A binder at this site had to satisfy two kinds of chemistry: helices that mix charged side chains, notably glutamates, with hydrophobic ones, and a C-terminal loop that offers both nonpolar side chains and backbone groups for hydrogen bonding. The target was a protein sequence from Photorhabdus luminescens subsp. laumondii TTO1 (genome segment 10/17), and the binder was an antibody Fv.

Target sequence: MVKIADYPQMKNYAWYLAEDIELTDRDALAFYERNWKYIEEDKLGLQERQLIERLIHEQGNGFLNV

Starting design: VH: EVQLVQSGAEVKKPGESLKISCKGSGYSFTLSYIGWVRQMPGKGLEWMGLIVLLTSRTEYSPSFQGQVTISADKSITTAYLQWSSLKASDTAMYYCARTGLVRSSPELSWGQGTLVTVSS VL: DIVMTQTPLSSPVTLGQPASISCRSSQSLLDSNGYNYLSWLQQRPGQPPRLLIYEASNRASGVPDRFSGSGAGTDFTLKISRVEAEDVGVYYCMQFTNYRITFGGGTKVEIK

Backbone model:
């Protein structure tokens, strides 16, 4: 489970604003893939970069499908 | 276009240290895997390890774990391969190779190679 | 680690005739989205490797259409429909999964 509130780039583009919303790993990867054109990669913090790498590794076979 | 430019050939003695470089351009450096490949004279390609530039996480082949260090400097878009103490058996051609984390550009690009010669 | 087995080790070919190179992986390279993560590389004498084929069957930019890749899962083939002198070199299959890369042993293509 991925808490949207912990990840600034994900939080900025979430269309659901329920407090403490969480996504499955699959849905979190899909979120980054669908919104990748809006992600400012040079401004990703280390924690969010580590999340994205984990999601790619565990759900994406080493790749973002964008 | 993706370009990888490696540092020049090296002639070293056993026991010396060495750090060779691979400078990239034409792609997002952070959204990259950079791998290092050894080719001994007359032999095939051997994967040594890679760096995931998104996090700087490294992964090593078991044969090379503890034998070399892979690192990068994002500010100059450069990856490195480093030995603390060279052996004569390290004489080989070394390539860097880059692929992106983003599938829409599946290009695998290769540097020109760095010949390392280690002899007494 | 995934083992990549290439055959033949050497393929002497008459100029203008076809060549066929086989690569077998110890585990399936097919992902959950239907992609086969298998690449073919060409290394001409004295040159670095270059990408020929990615995802088993797609030619890289600038690769002539006499090169074709096929196969899925564990069995893959590179074909050269009409070997030219510039095709002399060593061909490798390569896989990349779980941050690990494995090469086949290589196939030397030469003109006889």
């Amino acid at each position: 489970m991925v808490k949207i509130a912990d990840y600034p780039q994900m939080k900025n583009y979430a269309w659901y604003l329920a407090e403490d919303i969480e996504l499955t790993d699959r849905d979190a990867l899909a979120f980054y893939e669908r919104n990748w054109k809006y992600i400012e990669e040079d401004k990703l913090g280390l924690q969010e970069r580590q999340l994205i790498e984990r999601l790619i590794h565990e759900q994406g076979n080493g790749f973002l499908n964008v | 276009e993706v370009q990888l430019v490696q540092s020049g050939a090296e002639v070293k003695k056993p026991g010396e240290s060495l750090k060779i470089s691979c400078k990239g351009s034409g792609y997002s450096f952070t959204l990259s895997y950079i791998g290092w490949v050894r080719q001994m004279p007359g032999k095939g390609l051997e994967w040594m390890g890679l760096i995931v530039l998104l996090t700087s996480r490294t992964e090593y082949s078991p044969s090379f774990q503890g034998q070399v260090t892979i690192s990068a400097d994002k500010s100059i878009t450069t990856a490195y391969l480093q030995w603390s103490s060279l052996k004569a058996s390290d004489t080989a051609m070394y390539y860097c190779a880059r692929t992106g984390l983003v599938r829409s550009s599946p290009e695998l690009s290769w540097g020109q190679g760095t010949l390392v010669t280690v002899s007494s | 680690d995934i083992v990549m087995t290439q055959t033949p080790l050497s393929s002497p070919v008459t100029l203008g005739q076809p060549a066929s190179i086989s690569c077998r992986s110890s585990q399936s390279l097919l992902d959950s989205n239907g992609y086969n993560y298998l690449s073919w590389l060409q290394q001409r004498p004295g040159q670095p490797p270059r990408l020929l084929i990615y995802e088993a069957s797609n030619r890289a930019s600038g690769v002539p259409d006499r090169f074709s890749g096929s196969g899925a899962g564990t069995d893959f083939t590179l074909k050269i429909s009409r070997v030219e002198a510039e095709d002399v070199g060593v061909y490798y299959c390569m896989q990349f999964t779980n941050y690990r890369i494995t090469f086949g042993g290589g196939t030397k293509v030469e003109i006889k």

All structures and binding effects described here, however plausible, were computed rather than measured. Numbering is sequential along each chain and follows no antibody scheme. Binder residues are marked heavy or light, and all others belong to the target. Each variant was ranked against the reference, the best design up to that step.

Step 1 changed heavy Ser28 to Trp in CDR-H1, where the serine hydrogen-bonded to Glu41. The prediction read as a probable loss in affinity. The variant could not be placed reliably, but a bulky indole was presumably a poor substitute for a small hydroxyl beside a carboxylate.

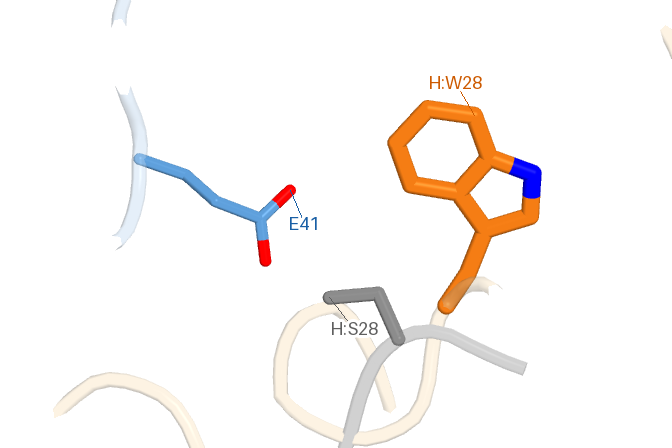
Heavy Ser28 to Trp near Glu41, laid onto the earlier pose, with the old side chain gray, the new one orange and target residues blue. Only one of the repeated predictions is pictured each time, with dashes for its possible hydrogen bonds; the text goes by what most predictions agree on, which may be fewer bonds.

Step 2 combined heavy Leu54 to Lys with heavy Thr55 to Asn in CDR-H2. The leucine lay against Arg49, Ile52 and Glu53, its backbone hydrogen-bonded to Arg49; the threonine touched Arg49 and Gln50 and hydrogen-bonded to Glu53. According to the structural model, the pair sharply decreased binding. No dependable pose emerged. A positive charge replacing nonpolar packing near Arg49 may have contributed, although neither substitution was isolated.

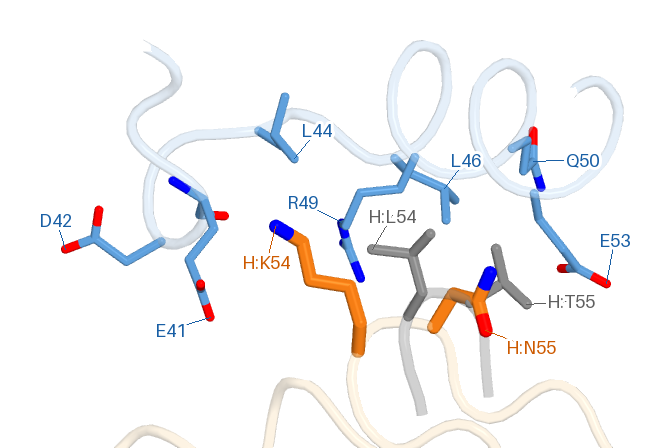
Heavy Leu54 to Lys and heavy Thr55 to Asn, laid onto the earlier pose, with Arg49, Gln50 and Glu53.

Step 3 paired heavy Thr55 to Arg with light Tyr99 to Phe. Both original residues hydrogen-bonded to Glu53, and the CDR-L3 tyrosine also rested against His57. Should the binder carry both, its affinity was expected to fall steeply. The bound geometry was uncertain; loss of the hydroxyls around Glu53 or crowding by arginine could have been responsible.

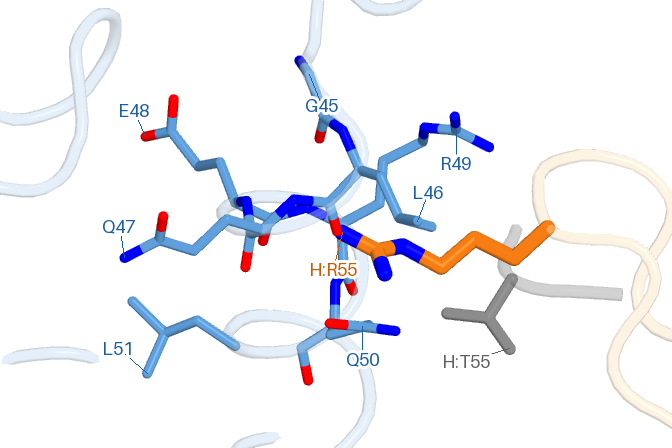
Heavy Thr55 to Arg, laid onto the earlier pose, with the target stretch from Gly45 to Leu51.

Step 4 changed heavy Leu31 to Tyr at a CDR-H1 position that contacted Trp36 and Glu41. Predicted affinity stood above that of the reference, and the substitution was carried forward. The tyrosine kept those partners and reached Leu44, suggesting that a larger ring covered this patch better. Elsewhere, heavy Thr30 gained packing and a hydrogen bond with Glu41, and heavy Leu101 met Ile56, while Glu53 lost its contact with heavy Val52 and its hydrogen bond to heavy Thr55.

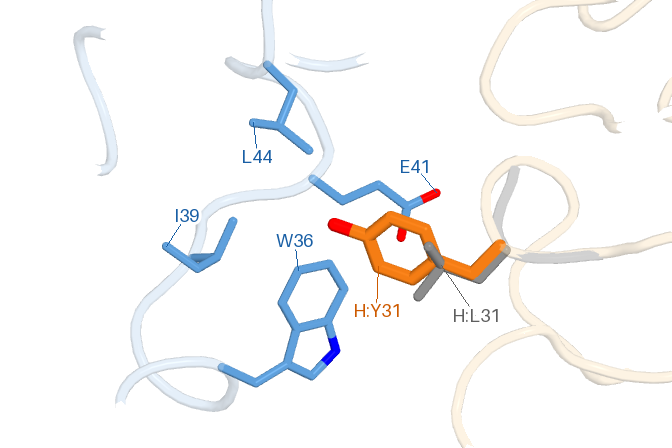
Heavy Leu31 to Tyr, with Trp36, Ile39, Glu41 and Leu44.

Step 5 examined light Asp31 to Glu in CDR-L1, where the aspartate now only grazed Asn61. Modelled binding was greatly diminished, and the complex had no well-defined arrangement. So slight a contact did not explain why lengthening the side chain by a methylene cost so much.

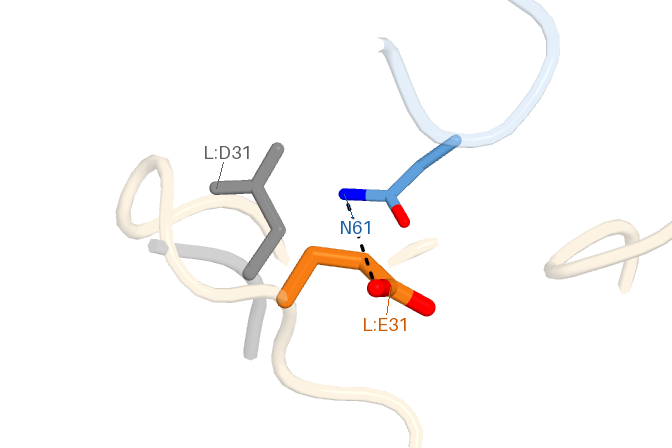
Light Asp31 to Glu beside Asn61.

Step 6 joined heavy Val102 to Tyr in CDR-H3 with light Phe96 to Val in CDR-L3. The original valine touched Trp36 and Val66, and the phenylalanine lay against Phe63. The computed verdict was weaker binding. The new tyrosine hydrogen-bonded to Trp36 and added contact with Leu64, and light Asn98 met His57, but light Val96 no longer engaged the target. Uncovering Phe63 may have outweighed the gains, though the two effects were not separated.

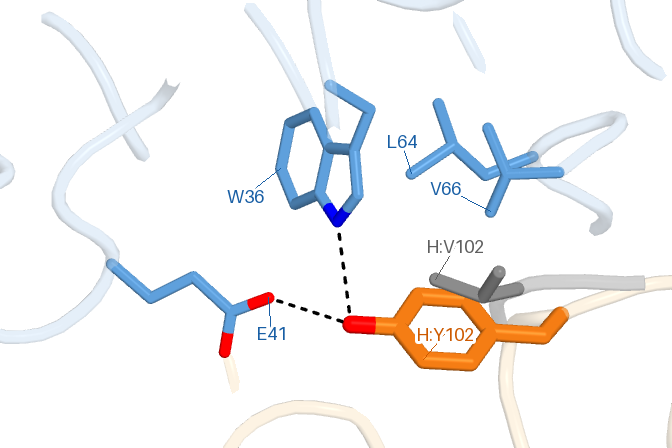
Heavy Val102 to Tyr, with Trp36, Glu41, Leu64 and Val66.

Step 7 changed heavy Arg57 to Phe in CDR-H2, where the arginine formed a salt bridge with Glu53. The prediction pointed to a large loss in affinity. No trustworthy pose was obtained, but a neutral ring cannot pair with a carboxylate, so the missing charge was the likely cause.

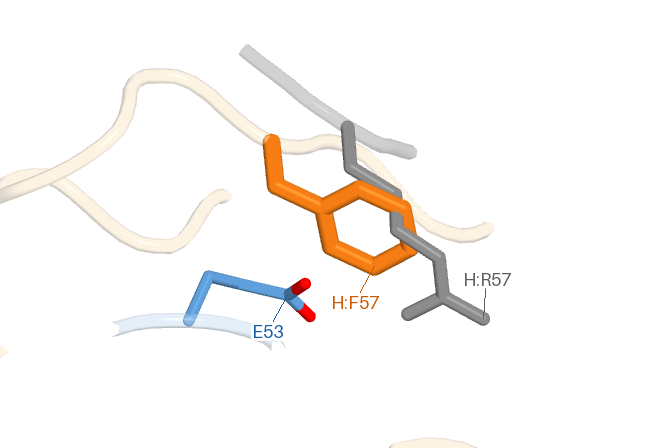
Heavy Arg57 to Phe beside Glu53.

Step 8 tested light Phe96 to Leu, again altering the contact with Phe63. In the structural model, binding was essentially unaffected, and the reference was kept. Leucine still reached Phe63, and light Tyr99 gained a hydrogen bond to the Glu53 backbone. A sufficiently large hydrophobic group apparently served here without being aromatic.

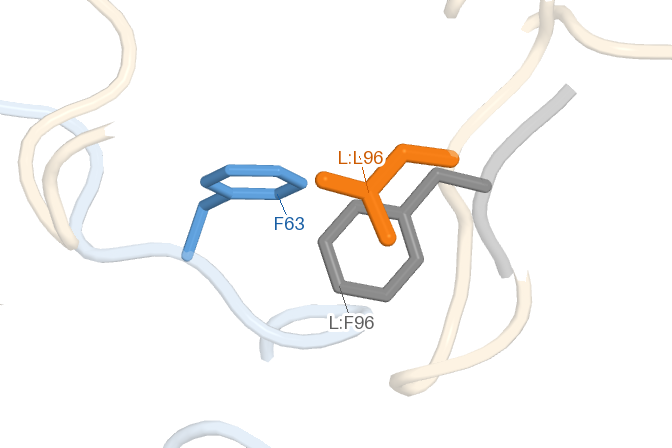
Light Phe96 to Leu beside Phe63.

Step 9 changed light Tyr37 to Ser, removing a CDR-L1 ring that leaned on Asn61 and Phe63. With this substitution, affinity was predicted to rise, and the variant became the reference. The serine made no persistent target contact, while light Asp31 settled against Asn61. The smaller residue may have let the target loop sit more comfortably, but the contacts alone did not account for the gain.

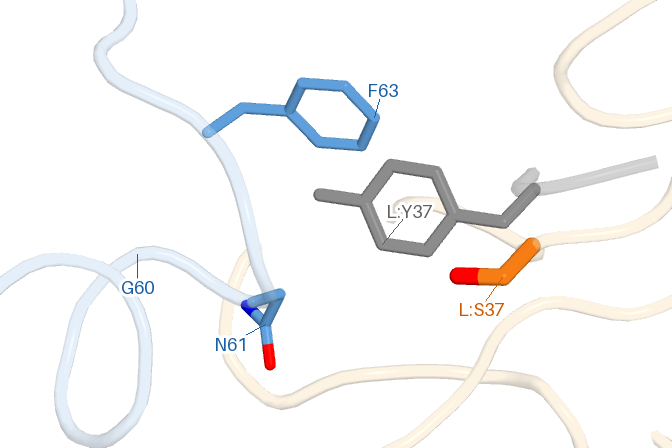
Light Tyr37 to Ser, with Gly60, Asn61 and Phe63.

Step 10 changed heavy Thr30 to Ser in CDR-H1, where the threonine touched and hydrogen-bonded to Glu41. Computed affinity stood level with that of the reference, so threonine stayed. Serine preserved both interactions, suggesting that the methyl group was dispensable. Heavy Val52 regained its contact with Glu53 and heavy Thr55 its hydrogen bond, while heavy Tyr33 lost its packing against Gly62.

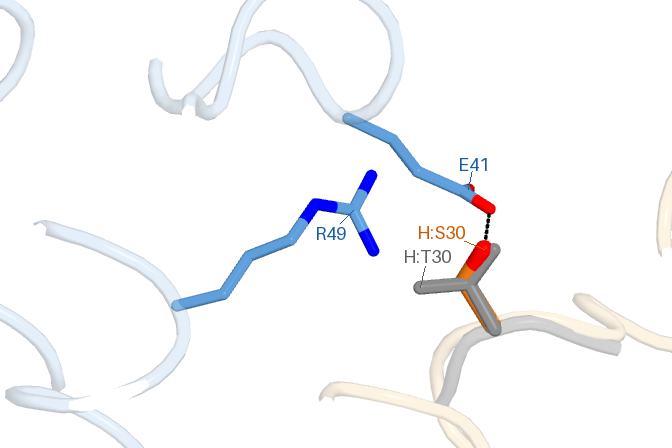
Heavy Thr30 to Ser, with Glu41 and Arg49.

Step 11 examined heavy Thr58 to Ile together with heavy Leu101 to Ile. The CDR-H2 threonine had no stable target contact, whereas the CDR-H3 leucine touched Ile56 and Leu64 and shared a backbone hydrogen bond with Leu64. Predicted binding was enhanced, and both substitutions entered the reference. Heavy Ile101 kept the same interactions, and heavy Ile58 remained out of steady contact. The β-branched residue may have fitted better at heavy position 101, but unchanged contacts neither explained the gain nor assigned it to either substitution.

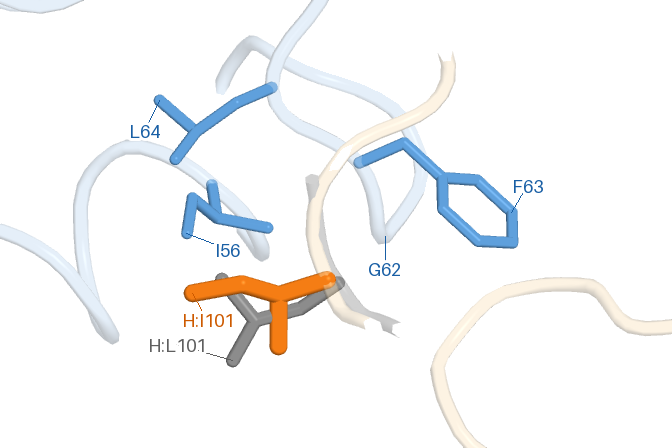
Heavy Leu101 to Ile, with Ile56, Gly62, Phe63 and Leu64.

Step 12 repeated heavy Thr30 to Ser in the new reference, where the threonine still engaged Glu41. The computed verdict was essentially unchanged binding, and the substitution was not adopted. Serine held the hydrogen bond but lost the packing, while heavy Ile101 picked up Trp36. The hydroxyl again appeared to be the useful part.

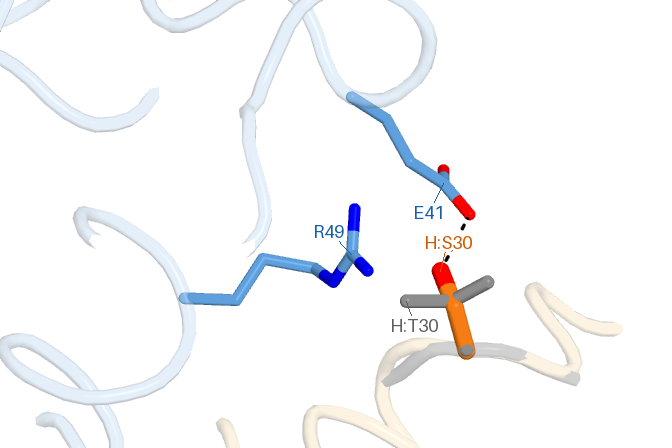
Heavy Thr30 to Ser, shown with Glu41 and Arg49.

Step 13 changed heavy Tyr33 to Phe in CDR-H1. The tyrosine lay against Gly62 and hydrogen-bonded to its backbone. A loss in affinity was the probable reading of the prediction. Phenylalanine kept the packing without the hydrogen bond, and heavy Ile101 gained contact with Trp36. Since only a hydroxyl was removed, its bond to the target backbone probably mattered.

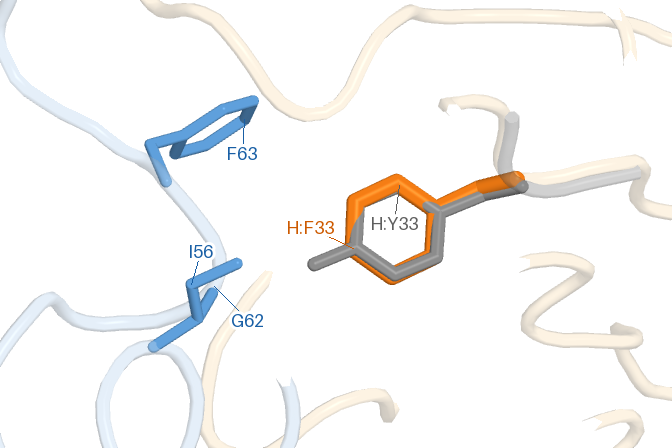
Heavy Tyr33 to Phe, with Ile56, Gly62 and Phe63.

Step 14 changed heavy Arg103 to Pro in CDR-H3. The arginine ran alongside Phe63 and Asn65, hydrogen-bonded to Asn65, and paired backbone to backbone with Leu64. According to the structural model, binding decreased severely. The variant could not be positioned with confidence. Proline lacks an amide hydrogen and restricts the backbone, so it plausibly disrupted that pairing as well as removing the long side chain.

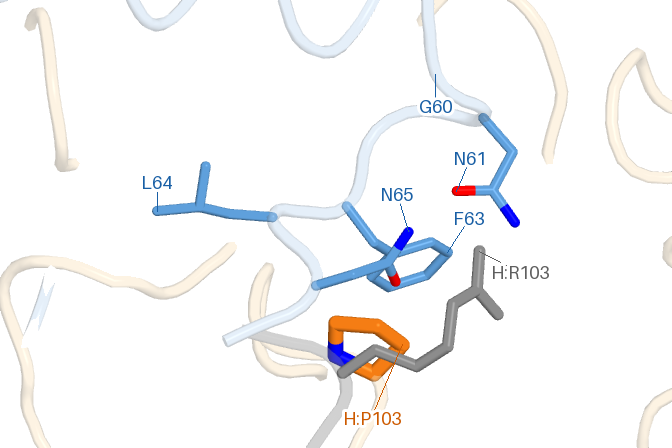
Heavy Arg103 to Pro, with Phe63, Leu64 and Asn65.

Step 15 tested light Phe96 to Trp, enlarging the ring that faced Phe63. Should the binder carry it, affinity was expected to hold steady, and phenylalanine was retained. Tryptophan maintained the Phe63 contact and added hydrogen bonding with Asn61, while heavy Ile101 touched Trp36. The new polar interactions may only have repaid the cost of displacing water.

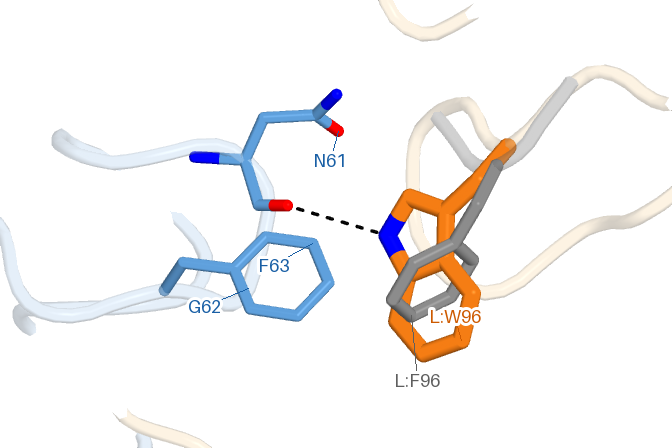
Light Phe96 to Trp, with Asn61, Gly62 and Phe63.

Step 16 changed light Tyr35 to Asn in CDR-L1, where the tyrosine merely brushed Asn65. Predicted affinity stood about level with that of the reference, which was kept. Asparagine found no lasting partner on the target, consistent with a peripheral position that contributed little.

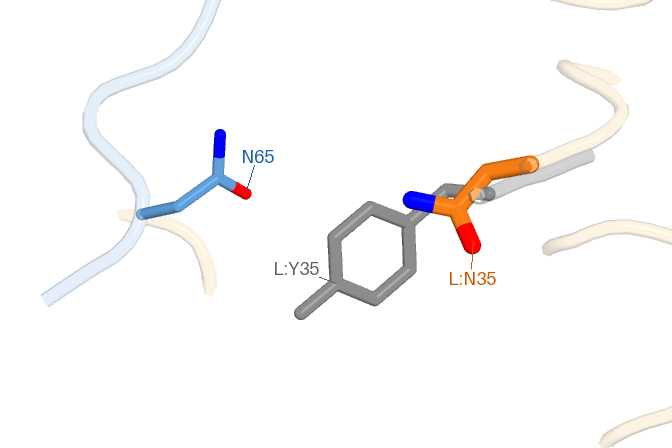
Light Tyr35 to Asn near Asn65.

Step 17 examined heavy Tyr31 to Phe, at the ring covering Trp36, Glu41 and Leu44. Modelled binding was largely unaffected, and tyrosine stayed. Phenylalanine covered the same residues, and heavy Ile101 reached Trp36. In contrast to heavy position 33, this position seemed to depend on the ring and not the hydroxyl.

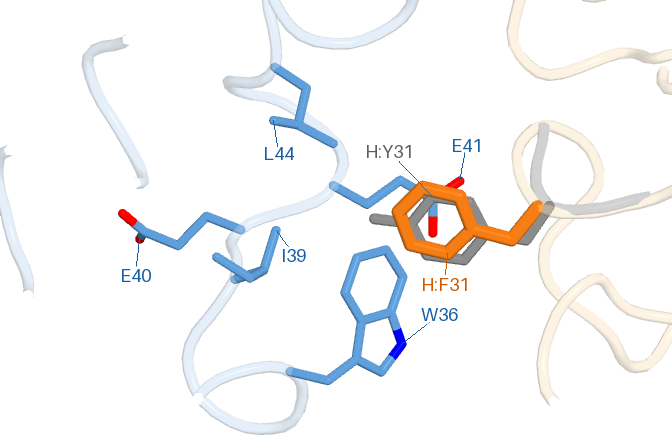
Heavy Tyr31 to Phe, with Trp36, Glu41 and Leu44.

Step 18 changed heavy Val102 to Phe; in this reference the valine touched only Val66. The computed verdict was no real change in binding, so valine remained. The ring added contacts with Trp36 and Leu64, and heavy Ser104 formed a backbone hydrogen bond with Val66, without evident benefit. Tolerance of a ring here suggested that the loss in step 6 came from light Val96, although the tyrosine hydroxyl could not be excluded.

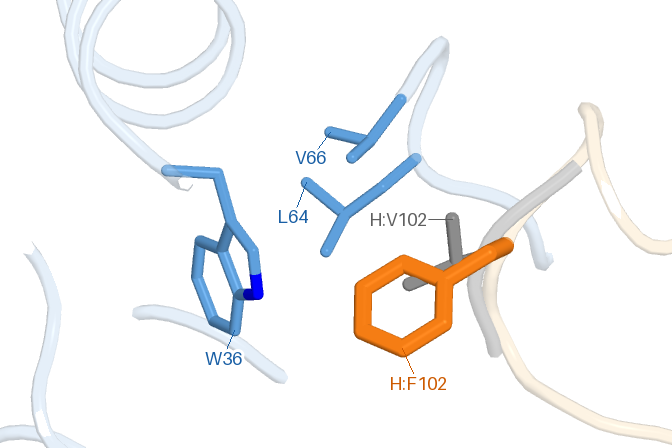
Heavy Val102 to Phe, with Trp36, Leu64 and Val66.

The best design overall was the reference set at step 11, carrying heavy Leu31 to Tyr, heavy Thr58 to Ile, heavy Leu101 to Ile and light Tyr37 to Ser. It ranked far above the start in predicted binding, and its interface was modelled with moderate confidence.

Final design: VH: EVQLVQSGAEVKKPGESLKISCKGSGYSFTYSYIGWVRQMPGKGLEWMGLIVLLTSRIEYSPSFQGQVTISADKSITTAYLQWSSLKASDTAMYYCARTGIVRSSPELSWGQGTLVTVSS VL: DIVMTQTPLSSPVTLGQPASISCRSSQSLLDSNGYNSLSWLQQRPGQPPRLLIYEASNRASGVPDRFSGSGAGTDFTLKISRVEAEDVGVYYCMQFTNYRITFGGGTKVEIK

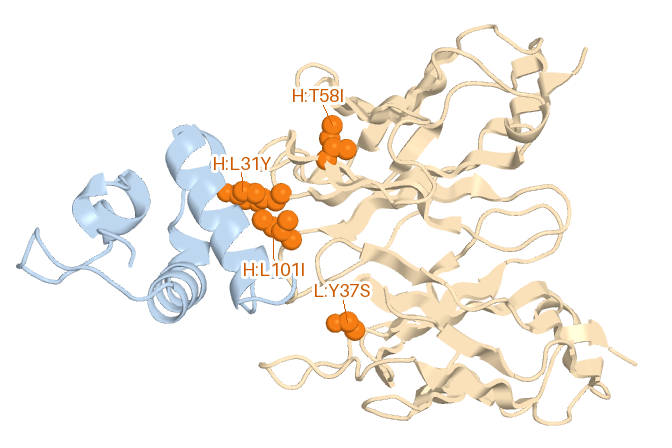
The whole final complex, with the target pale blue, the binder pale orange and side chains that differ from the start as orange spheres.

On the target's helices, the predictions favored an aromatic ring at heavy 31 over Trp36 and Leu44, with small hydroxyl-bearing residues at heavy 28 and 30 for Glu41. Around Glu53 they favored the positive charge of heavy Arg57 and, on the evidence of paired substitutions only, retention of heavy Leu54, heavy Thr55 and light Tyr99.

Along the C-terminal loop, they favored the hydroxyl of heavy Tyr33 for the Gly62 backbone, and backbone pairing with Leu64 through an aliphatic residue at heavy 101 and arginine at heavy 103. Light 96 suited a sizeable hydrophobic side chain against Phe63, whether Leu, Phe or Trp, while light 37 did better with serine than tyrosine. Extra contacts from larger rings at light 96 or heavy 102 brought no predicted advantage. The changes to avoid were bulk at heavy 28, glutamate at light 31, proline at heavy 103, and removal of the polar partners of Glu53 and Gly62.